Refining an antibody against a Halalkalicoccus DUF7344 protein

The starting design was an antibody Fv that sat against a largely helical, acidic face of a DUF7344 domain-containing protein from Halalkalicoccus. Every structure and outcome here reflects a computed view of the interface, not a laboratory measurement.

Target: MTNTIKDTELDNVLRVLTSHYRRWILHLLIEQKATTIDELVIELCTLGEGVDEDITEGGISTRLHHVDLPKLVDIGVINYDSEREKIVLIEYHEELQDLLATTKKWEDPVVQSQLP

Starting design: VH: QVQLQQSDAELVKPGASVKISCKASGYTFTPNTFHWAKQKPEQGLEWIGYINKRYGKAKYNEKFKGKATLTADKSSSTAYMQLNSLTSEDSAVYFCKREDPDHWGQGTTLTVSS VL: DIQMTQSPASLSVSVGETVTITCRASENINNELAWYQQKQGKSPQLLVYAASNLADGVPSRFSGSGSGTQYSLKINSLQSEDFGSYYCQHYWNSPRTFGGGTRLEIK

In silico complex, binder last:
């Protein structure tokens, strides 16, 4: 009881889901539970090949450090140990998992087939 | 105990192909990415590329495209590197490595001799 | 491709001295740089990642520093087990180029 998403929290969750990079990150973490920044850079860059022709490993790394990981930490779904560059999935709402399942069917067909 | 076990040393003739394996074991969670590097005597290290076993996709240093083919077996946590059209320039120690935690295989010595 | 210029190529020093090895990248690599130690006949082992973070189990006499295109590995109070070869590597983009290496020899 009482862990239901409030309207303010829903807006924050939806804002996180507006980026395909953050949706992809969440799909990967739900399966793996933990990863590192460099492993995540490689997996995101690989996943985005043929979908985003401007994608680079350095560009993904920059986004993770300055945009995507901070946003995911802010909504409480991951813990990020910057000294070890480790990322761990922690508590998240069932509503987030439901939204990811729904949005997955709208991903690019190549990406959709490669997401866990 | 984390371990990357590479296949044994190879002695081959020019023009042949070899396939080097790298088997991961002892991980708490299974790594998806394996990197490969080449080290010739008296020379430094060269990055060859990586293979991500989740996607079965490789990224190559352009210098090694056509020379090396990287593959992986999703079920066995084993990565492979095939080297084609071998010449004496391919004689080296080849390492596989993983970056989380950082760990290197023991190396596989390849000798290409006429 | 990002080139890594490592210096010096070799260095002969005594136990107890302080050593600095440098790497210069041909373009900004945003601290995505590792340092490795390799003893003769062995595989490389990670010393430093992200330019300045010590890998687990690495003695505190090792330190990494730098940013942008300029990076350094420093060894304070050199010990006899520290001799061997040292390499930097960037992992900002592929190809993930290594520096040319530094052979550290005991005088």
């Amino acid at each position: 009881m009482t862990n239901t998403i409030k309207d303010t929290e829903l807006d924050n969750v939806l804002r996180v889901l507006t980026s395909h990079y953050r949706r992809w990150i969440l799909h990967l973490l739900i399966e793996q539970k933990a990863t590192t920044i460099d492993e995540l850079v490689i997996e995101l860059c690989t996943l985005g090949e043929g979908v985003d022709e401007d994608i680079t490993e350095g560009g993904i790394s920059t986004r993770l450090h300055h945009v995507d990981l901070p946003k995911l930490v802010d909504i409480g779904v991951i813990n990020y140990d910057s000294e070890r560059e480790k990322i761990v999935l922690i508590e998240y709402h069932e509503e987030l998992q439901d939204l990811l399942a729904t949005t997955k069917k709208w991903e690019d067909p190549v990406v959709q087939s490669q997401l866990p | 105990q984390v371990q990357l076990q590479q296949s044994d040393a190879e002695l081959v003739k020019p023009g042949a192909s070899v396939k080097i394996s790298c088997k991961a074991s002892g991980y708490t969670f299974t790594p998806n990415t394996f990197h490969w590097a080449k080290q010739k005597p008296e020379q430094g290290l060269e990055w060859i590329g990586y293979i991500n076993k989740r996607y079965g996709k490789a990224k190559y240093n352009e210098k090694f495209k056509g020379k090396a083919t990287l593959t992986a077996d999703k079920s066995s946590s084993t990565a492979y590197m095939q080297l084609n059209s071998l010449t004496s320039e391919d004689s080296a120690v080849y390492f596989c490595k993983r970056e989380d935690p950082d760990h290197w295989g023991q190396g596989t010595t390849l000798t290409v001799s006429s | 491709d990002i080139q890594m210029t490592q210096s010096p190529a070799s260095l002969s020093v005594s136990v107890g001295e302080t050593v600095t090895i440098t790497c210069r990248a041909s373009e900004n690599i945003n601290n995505e740089l590792a340092w490795y130690q390799q003893k003769q006949g062995k595989s490389p082992q990670l010393l430093v990642y992200a330019a300045s973070n010590l890998a687990d189990g690495v003695p505190s006499r090792f330190s990494g520093s730098g940013s942008g295109t300029q990076y350094s590995l420093k060894i304070n109070s050199l010990q006899s087990e520290d001799f061997g070869s040292y390499y930097c590597q960037h992992y900002w983009n592929s190809p993930r180029t290594f520096g040319g290496g530094t052979r550290l020899e005991i005088k």

Antibody residues are marked HC (heavy chain) or LC (light chain) and numbered sequentially along each chain. Unmarked residues belong to the target.

HC Asn32, HC Asn52 and HC Arg54 converged on target Glu43, while HC Thr33 and HC Tyr50 rested against Ile42. The light chain's CDR-H3 neighbor, CDR-L3, hydrogen-bonded to Glu57 and Gly58, and LC Arg96 formed salt bridges with Asp38 and Glu57.

In round 1, LC Tyr49Asp and LC Arg96Lys together were predicted to favor binding. The framework tyrosine had touched target Glu83 and Arg84 and hydrogen-bonded to the Glu83 backbone, whereas aspartate merely sat near the like-charged Glu85. The lysine kept the salt bridge to Glu57 but let go of Asp38 and Ile42. Although HC Arg54 gained packing against Glu43, these contacts did not readily explain the improvement. The variant became the current lead.

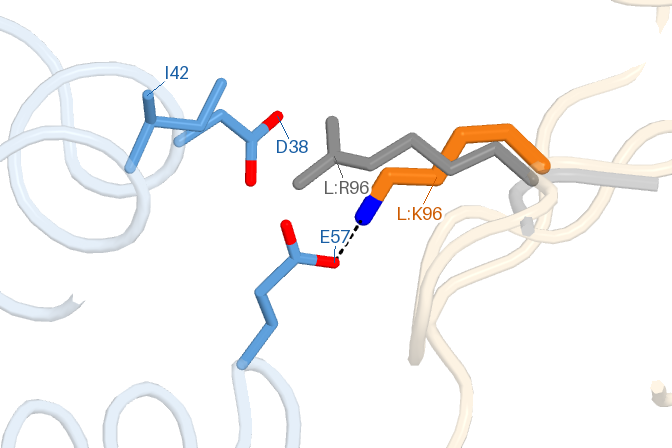
LC Arg96Lys, with the old side chain in gray, the new one in orange, and target Asp38, Ile42 and Glu57 in blue. Here and below, any dashes link polar atoms that lie close in one sampled model; the text goes by what most predictions agree on, which may be fewer bonds.

Round 2 introduced HC Phe29Val and HC Tyr55Phe, and modelled engagement of the target intensified. In CDR-H1, valine touched Ala34 just as phenylalanine had. In CDR-H2, the ring lost its hydroxyl but still lay against Glu43, Thr46, Leu47 and Gln114. The unchanged contacts offered no explanation, and neither substitution could be credited alone. Both were carried forward.

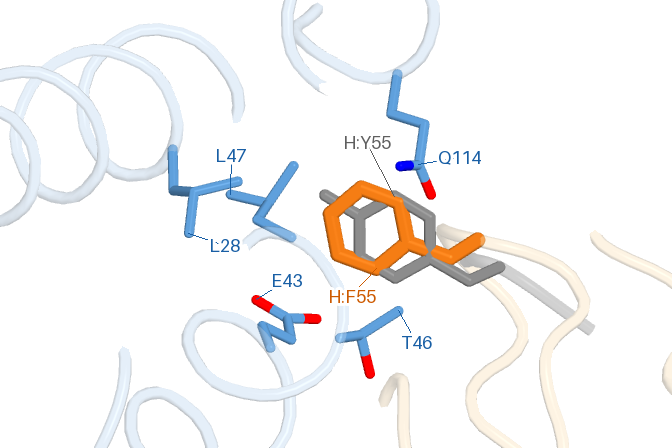
HC Tyr55Phe beside target Glu43, Thr46, Leu47 and Gln114.

Under HC Asn52Lys, in round 3, the predicted interaction was strongly disfavored. This CDR-H2 asparagine had nestled against target Glu43 and hydrogen-bonded to it, but with lysine the antibody could not be placed reliably. A positive charge might seem suited to an acidic patch, yet the longer side chain probably did not fit. The current lead stood.

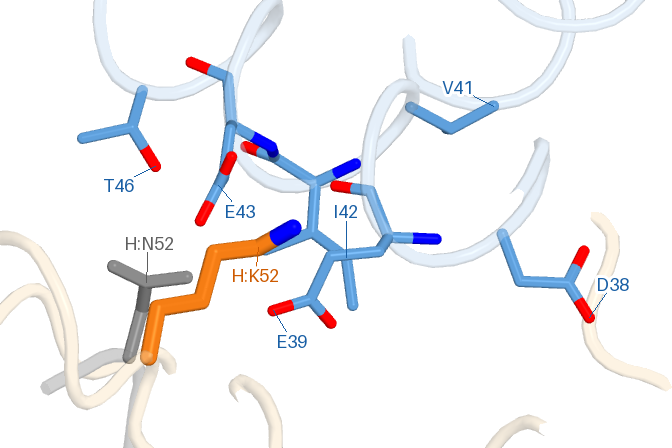
HC Asn52Lys laid onto the earlier design's pose, near target Glu39, Ile42, Glu43 and Thr46.

Round 4's substitution, HC Pro31Leu in CDR-H1, strengthened predicted binding. Proline had only grazed target Glu39, while leucine settled against it. HC Glu99 also gained hydrogen bonds to Thr36 and the Glu39 backbone, though HC Thr33 lost a backbone hydrogen bond to Glu39. Leucine may have covered the nonpolar stem of the glutamate, and removing proline may have let the loop adjust. This became the current lead.

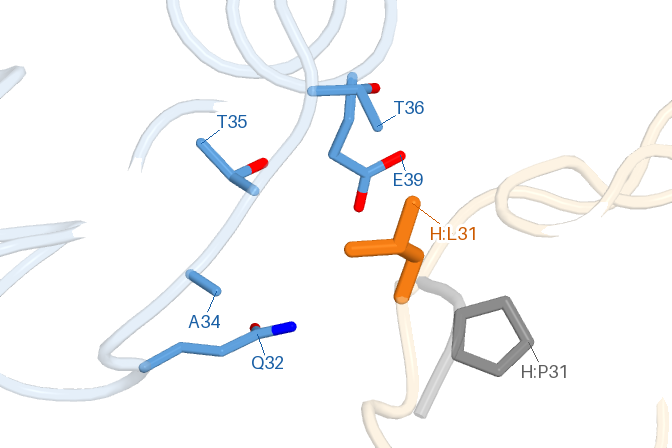
HC Pro31Leu with target Gln32, Thr36 and Glu39.

In round 5, HC Lys57Leu weakened computed affinity. Both side chains touched target Thr46 from CDR-H2, so direct contacts did not account for the difference. Losing a positive charge near an acidic surface was a plausible cause. The substitution was dropped.

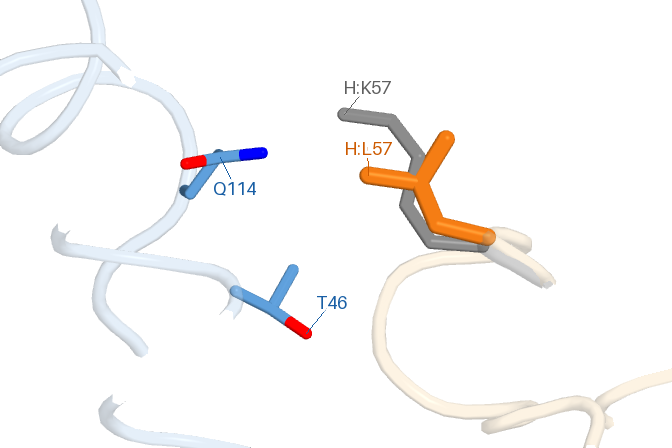
HC Lys57Leu with target Thr46 and Gln114.

Round 6 tried HC Asn52Arg, which was predicted to disfavor binding heavily. Where asparagine had made a close hydrogen bond to target Glu43, arginine yielded no dependable model of the complex. As with lysine, complementary charge apparently could not make up for extra length, and asparagine stayed.

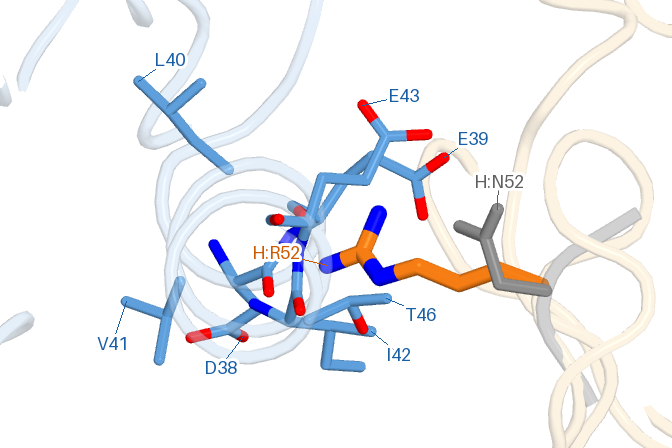
HC Asn52Arg overlaid on the earlier design's pose, near target Glu39, Ile42 and Glu43.

With HC Tyr50Met and HC Asn52Phe in round 7, modelled engagement waned sharply. No trustworthy arrangement emerged, so new contacts could not be assigned. The pair removed the CDR-H2 groups that had hydrogen-bonded to target Glu57 and Glu43, along with the ring that lay on Ile42. Either substitution could have done the damage, and neither was kept.

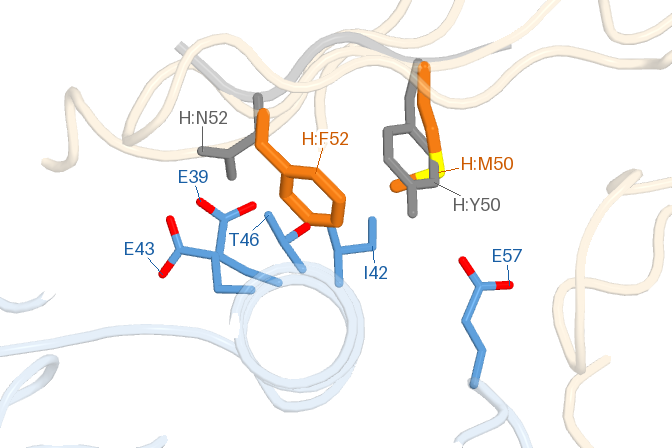
HC Tyr50Met and HC Asn52Phe laid onto the earlier design's pose, with target Ile42, Glu43 and Glu57.

Under round 8's HC Asn32Phe and HC Asp100Gln, the computed interaction was disfavored. In CDR-H1, phenylalanine preserved the backbone hydrogen bond to target Glu39 but lost asparagine's bonds to Gln32 and Glu43. In CDR-H3, glutamine still touched Thr36 but gave up the salt bridge to Lys86. Both polar losses may have mattered, and the current lead was retained.

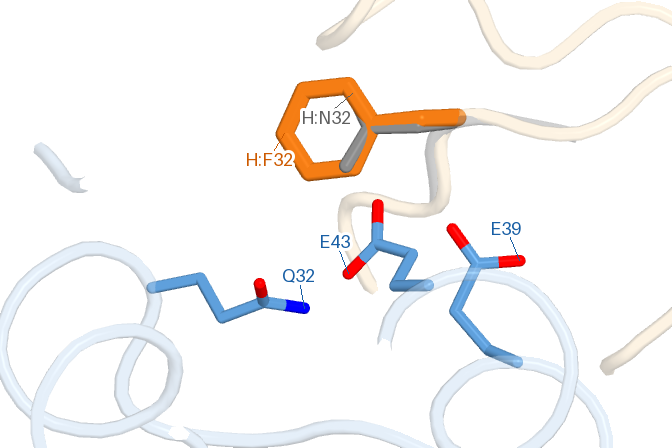
HC Asn32Phe with target Gln32, Glu39 and Glu43.

Round 9 paired HC Asn32Gly with LC Ser94Phe, which weakened predicted binding. Glycine likewise kept only the backbone bond to target Glu39. In CDR-L3, serine had held Glu57 through both backbone and side chain, whereas phenylalanine scarcely reached it. A new hydrogen bond from HC Asn52 to Glu39 apparently did not compensate, and the pair was set aside.

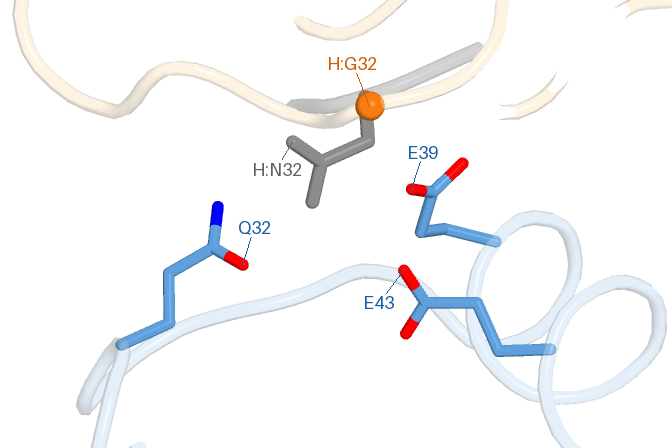
HC Asn32Gly with target Gln32, Glu39 and Glu43.

In round 10, the reversion LC Lys96Arg left predicted affinity about as it was. Arginine kept the salt bridge to target Glu57 and recovered its contacts with Asp38 and Ile42, a reminder that extra contacts need not improve a design. This hinted that round 1's gain owed more to LC Tyr49Asp, although the background had since changed. Lysine remained.

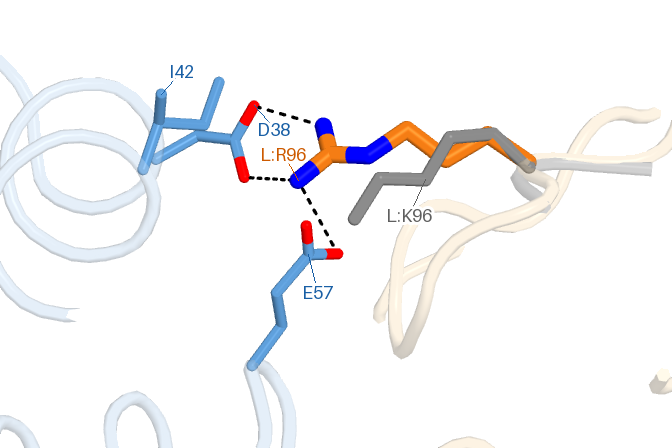
LC Lys96Arg with target Asp38, Ile42 and Glu57.

Round 11 combined HC Asn52Leu and LC Tyr91Lys, which were predicted to disfavor binding greatly. Leucine lay against target Ile42, Glu43 and Thr46 but could not hydrogen-bond to Glu43, and HC Asn32 lost its bond to that residue too. In CDR-L3, tyrosine had leaned on Asp38, while lysine found no lasting partner. Neither substitution was adopted.

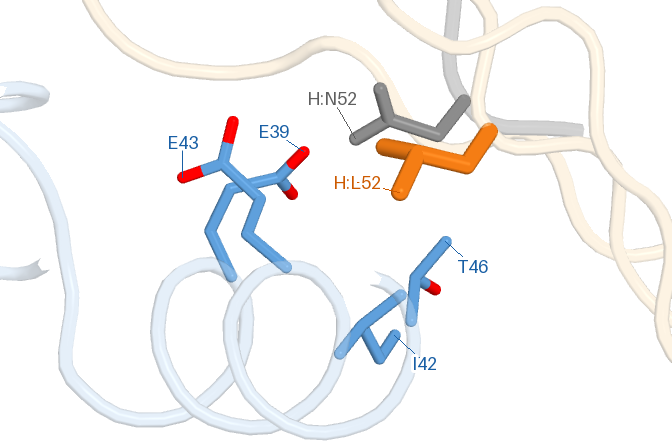
HC Asn52Leu with target Glu39, Ile42, Glu43 and Thr46.

With HC Leu31Phe and HC Asn52Leu in round 12, computed engagement fell steeply. The new leucine again traded the hydrogen bond to target Glu43 for nonpolar contact. Phenylalanine did not maintain the contact with Glu39, and HC Glu99 came away from Thr36, suggesting that a rigid ring suited this spot poorly. The current lead was unchanged.

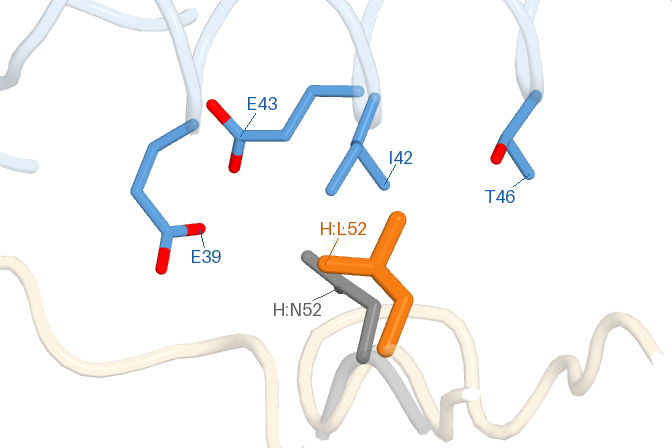
HC Asn52Leu among target Glu39, Ile42, Glu43 and Thr46.

Under HC Leu31Glu, in round 13, the modelled interaction was disfavored. Glutamate only brushed target Glu39, and HC Glu99 lost the hydrogen bonds it had gained in round 4. An acid probably made a poorer neighbor for Glu39 than leucine, which was kept.

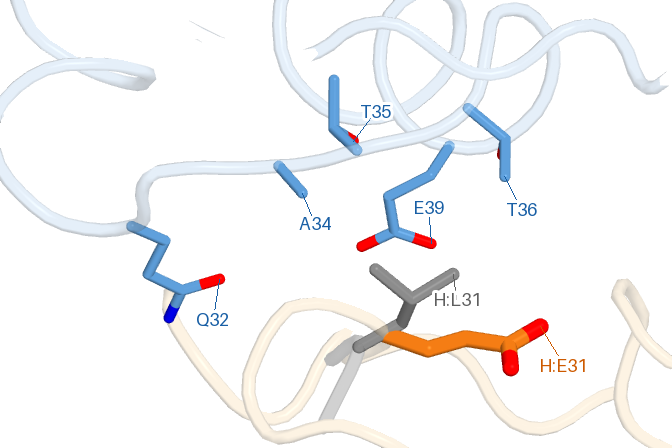
HC Leu31Glu with target Ala34, Thr36 and Glu39.

Round 14's HC Arg54Thr and HC Phe55Tyr greatly weakened predicted binding. Arginine had formed salt bridges with target Glu31 and Glu43, hydrogen-bonded to Gln32 and touched Leu28, whereas the short threonine made no consistent contact. Tyrosine kept the same neighbors as phenylalanine, so losing arginine was the likelier cause, though it was not tested alone. Both were discarded.

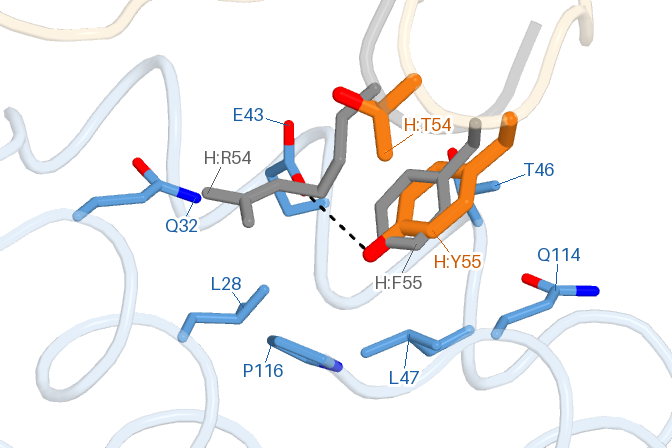
HC Arg54Thr and HC Phe55Tyr with target Leu28, Gln32, Glu43 and Leu47.

In round 15, HC Asn52Leu by itself lowered computed affinity and was not retained. Leucine again touched target Ile42, Glu43 and Thr46, while Glu43 lost its hydrogen bonds from this position and HC Asn32. Because leucine is close to asparagine in size, polarity seemed to matter as well as fit. The decline was milder than in rounds 11 and 12, implying that LC Tyr91Lys and HC Leu31Phe had added costs of their own.

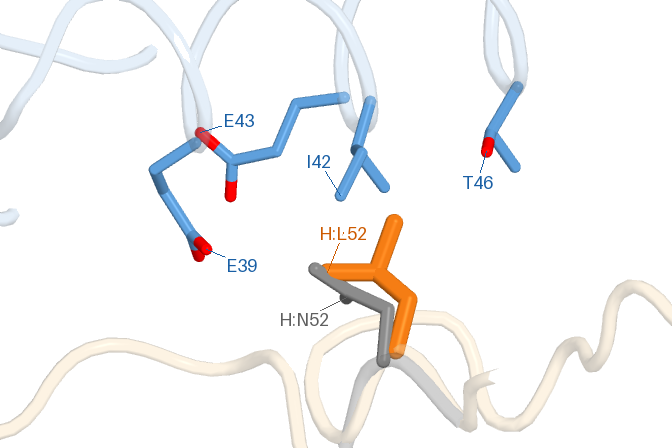
HC Asn52Leu beside target Glu39, Ile42, Glu43 and Thr46.

Round 16 brought HC Glu99Gly and LC Asn93His, together predicted to disfavor binding strongly. Glycine removed a CDR-H3 charge near target Asp38 and Glu39, but also the hydrogen bonds to Thr36 and the Glu39 backbone. Histidine touched Glu57 and Gly58 without asparagine's bonds to their backbone, and LC Trp92 lost its backbone bond to Gly58. These losses probably outweighed gains such as a salt bridge from HC Lys57 to Glu49. The current lead held.

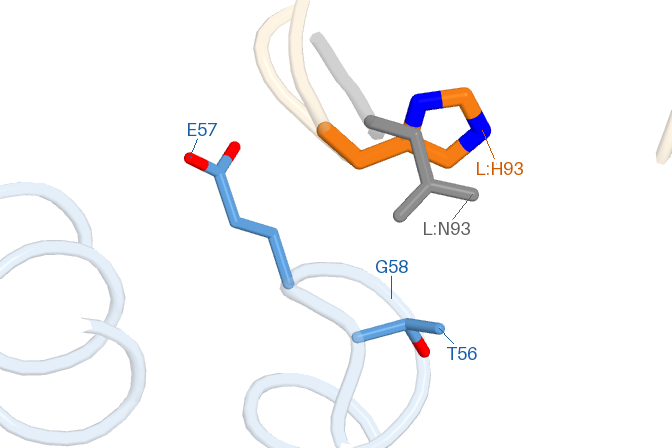
LC Asn93His with target Thr56, Glu57 and Gly58.

With LC Glu32Gln in round 17, modelled engagement persisted essentially unchanged. The CDR-L1 glutamate had hydrogen-bonded to target Ser61 while sitting near the like-charged Asp38. Glutamine made only glancing contact with these residues, His65 and Glu85, so reduced repulsion may have offset the lost bond. It was not carried forward.

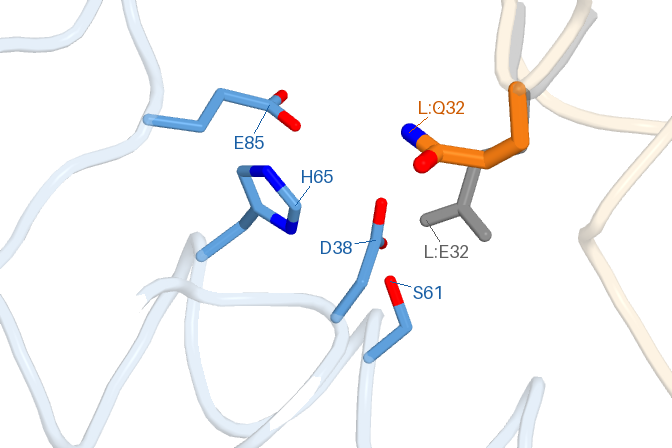
LC Glu32Gln with target Asp38, Ser61, His65 and Glu85.

The best design overall was the lead from round 4, carrying HC Phe29Val, HC Pro31Leu, HC Tyr55Phe, LC Tyr49Asp and LC Arg96Lys. Its predicted binding was far better than the starting design's, and its interface was modelled with confidence.

Final design: VH: QVQLQQSDAELVKPGASVKISCKASGYTVTLNTFHWAKQKPEQGLEWIGYINKRFGKAKYNEKFKGKATLTADKSSSTAYMQLNSLTSEDSAVYFCKREDPDHWGQGTTLTVSS VL: DIQMTQSPASLSVSVGETVTITCRASENINNELAWYQQKQGKSPQLLVDAASNLADGVPSRFSGSGSGTQYSLKINSLQSEDFGSYYCQHYWNSPKTFGGGTRLEIK

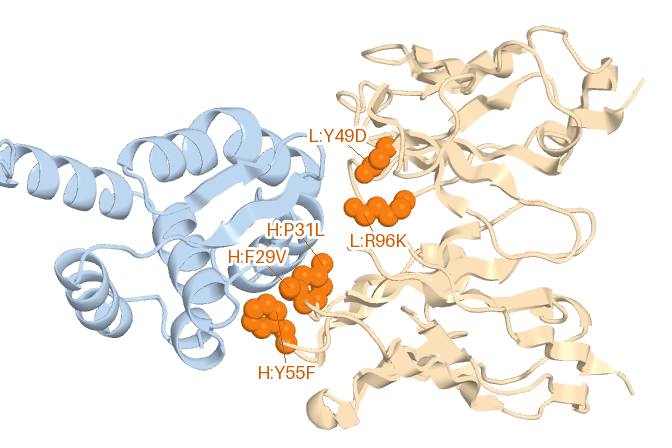
The whole final complex, with the target in pale blue, the antibody in pale orange and side chains that differ from the start as orange spheres.

For this target, the predictions favored a polar network around Glu43, supplied by the small amides of HC Asn32 and HC Asn52 and the long, positive HC Arg54. The evidence was firmest for HC Asn52, where lysine, arginine and leucine each fared worse on their own. Around that network, the predictions favored an aliphatic HC Leu31 against Glu39 and a positive HC Lys57 near Thr46, with an aromatic HC Phe55 lying by Leu47.

Hydrogen bonds from HC Glu99 to Thr36, and from HC Tyr50 and LC Trp92, LC Asn93 and LC Ser94 to the Glu57–Gly58 stretch, also appeared worth keeping, though that evidence came from paired substitutions. LC position 96 accepted lysine or arginine, and LC position 32 glutamate or glutamine. The predictions argued against long or nonpolar side chains at HC position 52, an acid or probably an aromatic ring at HC position 31, and giving up well-placed hydrogen bonds for nonpolar bulk or a seemingly better charge match.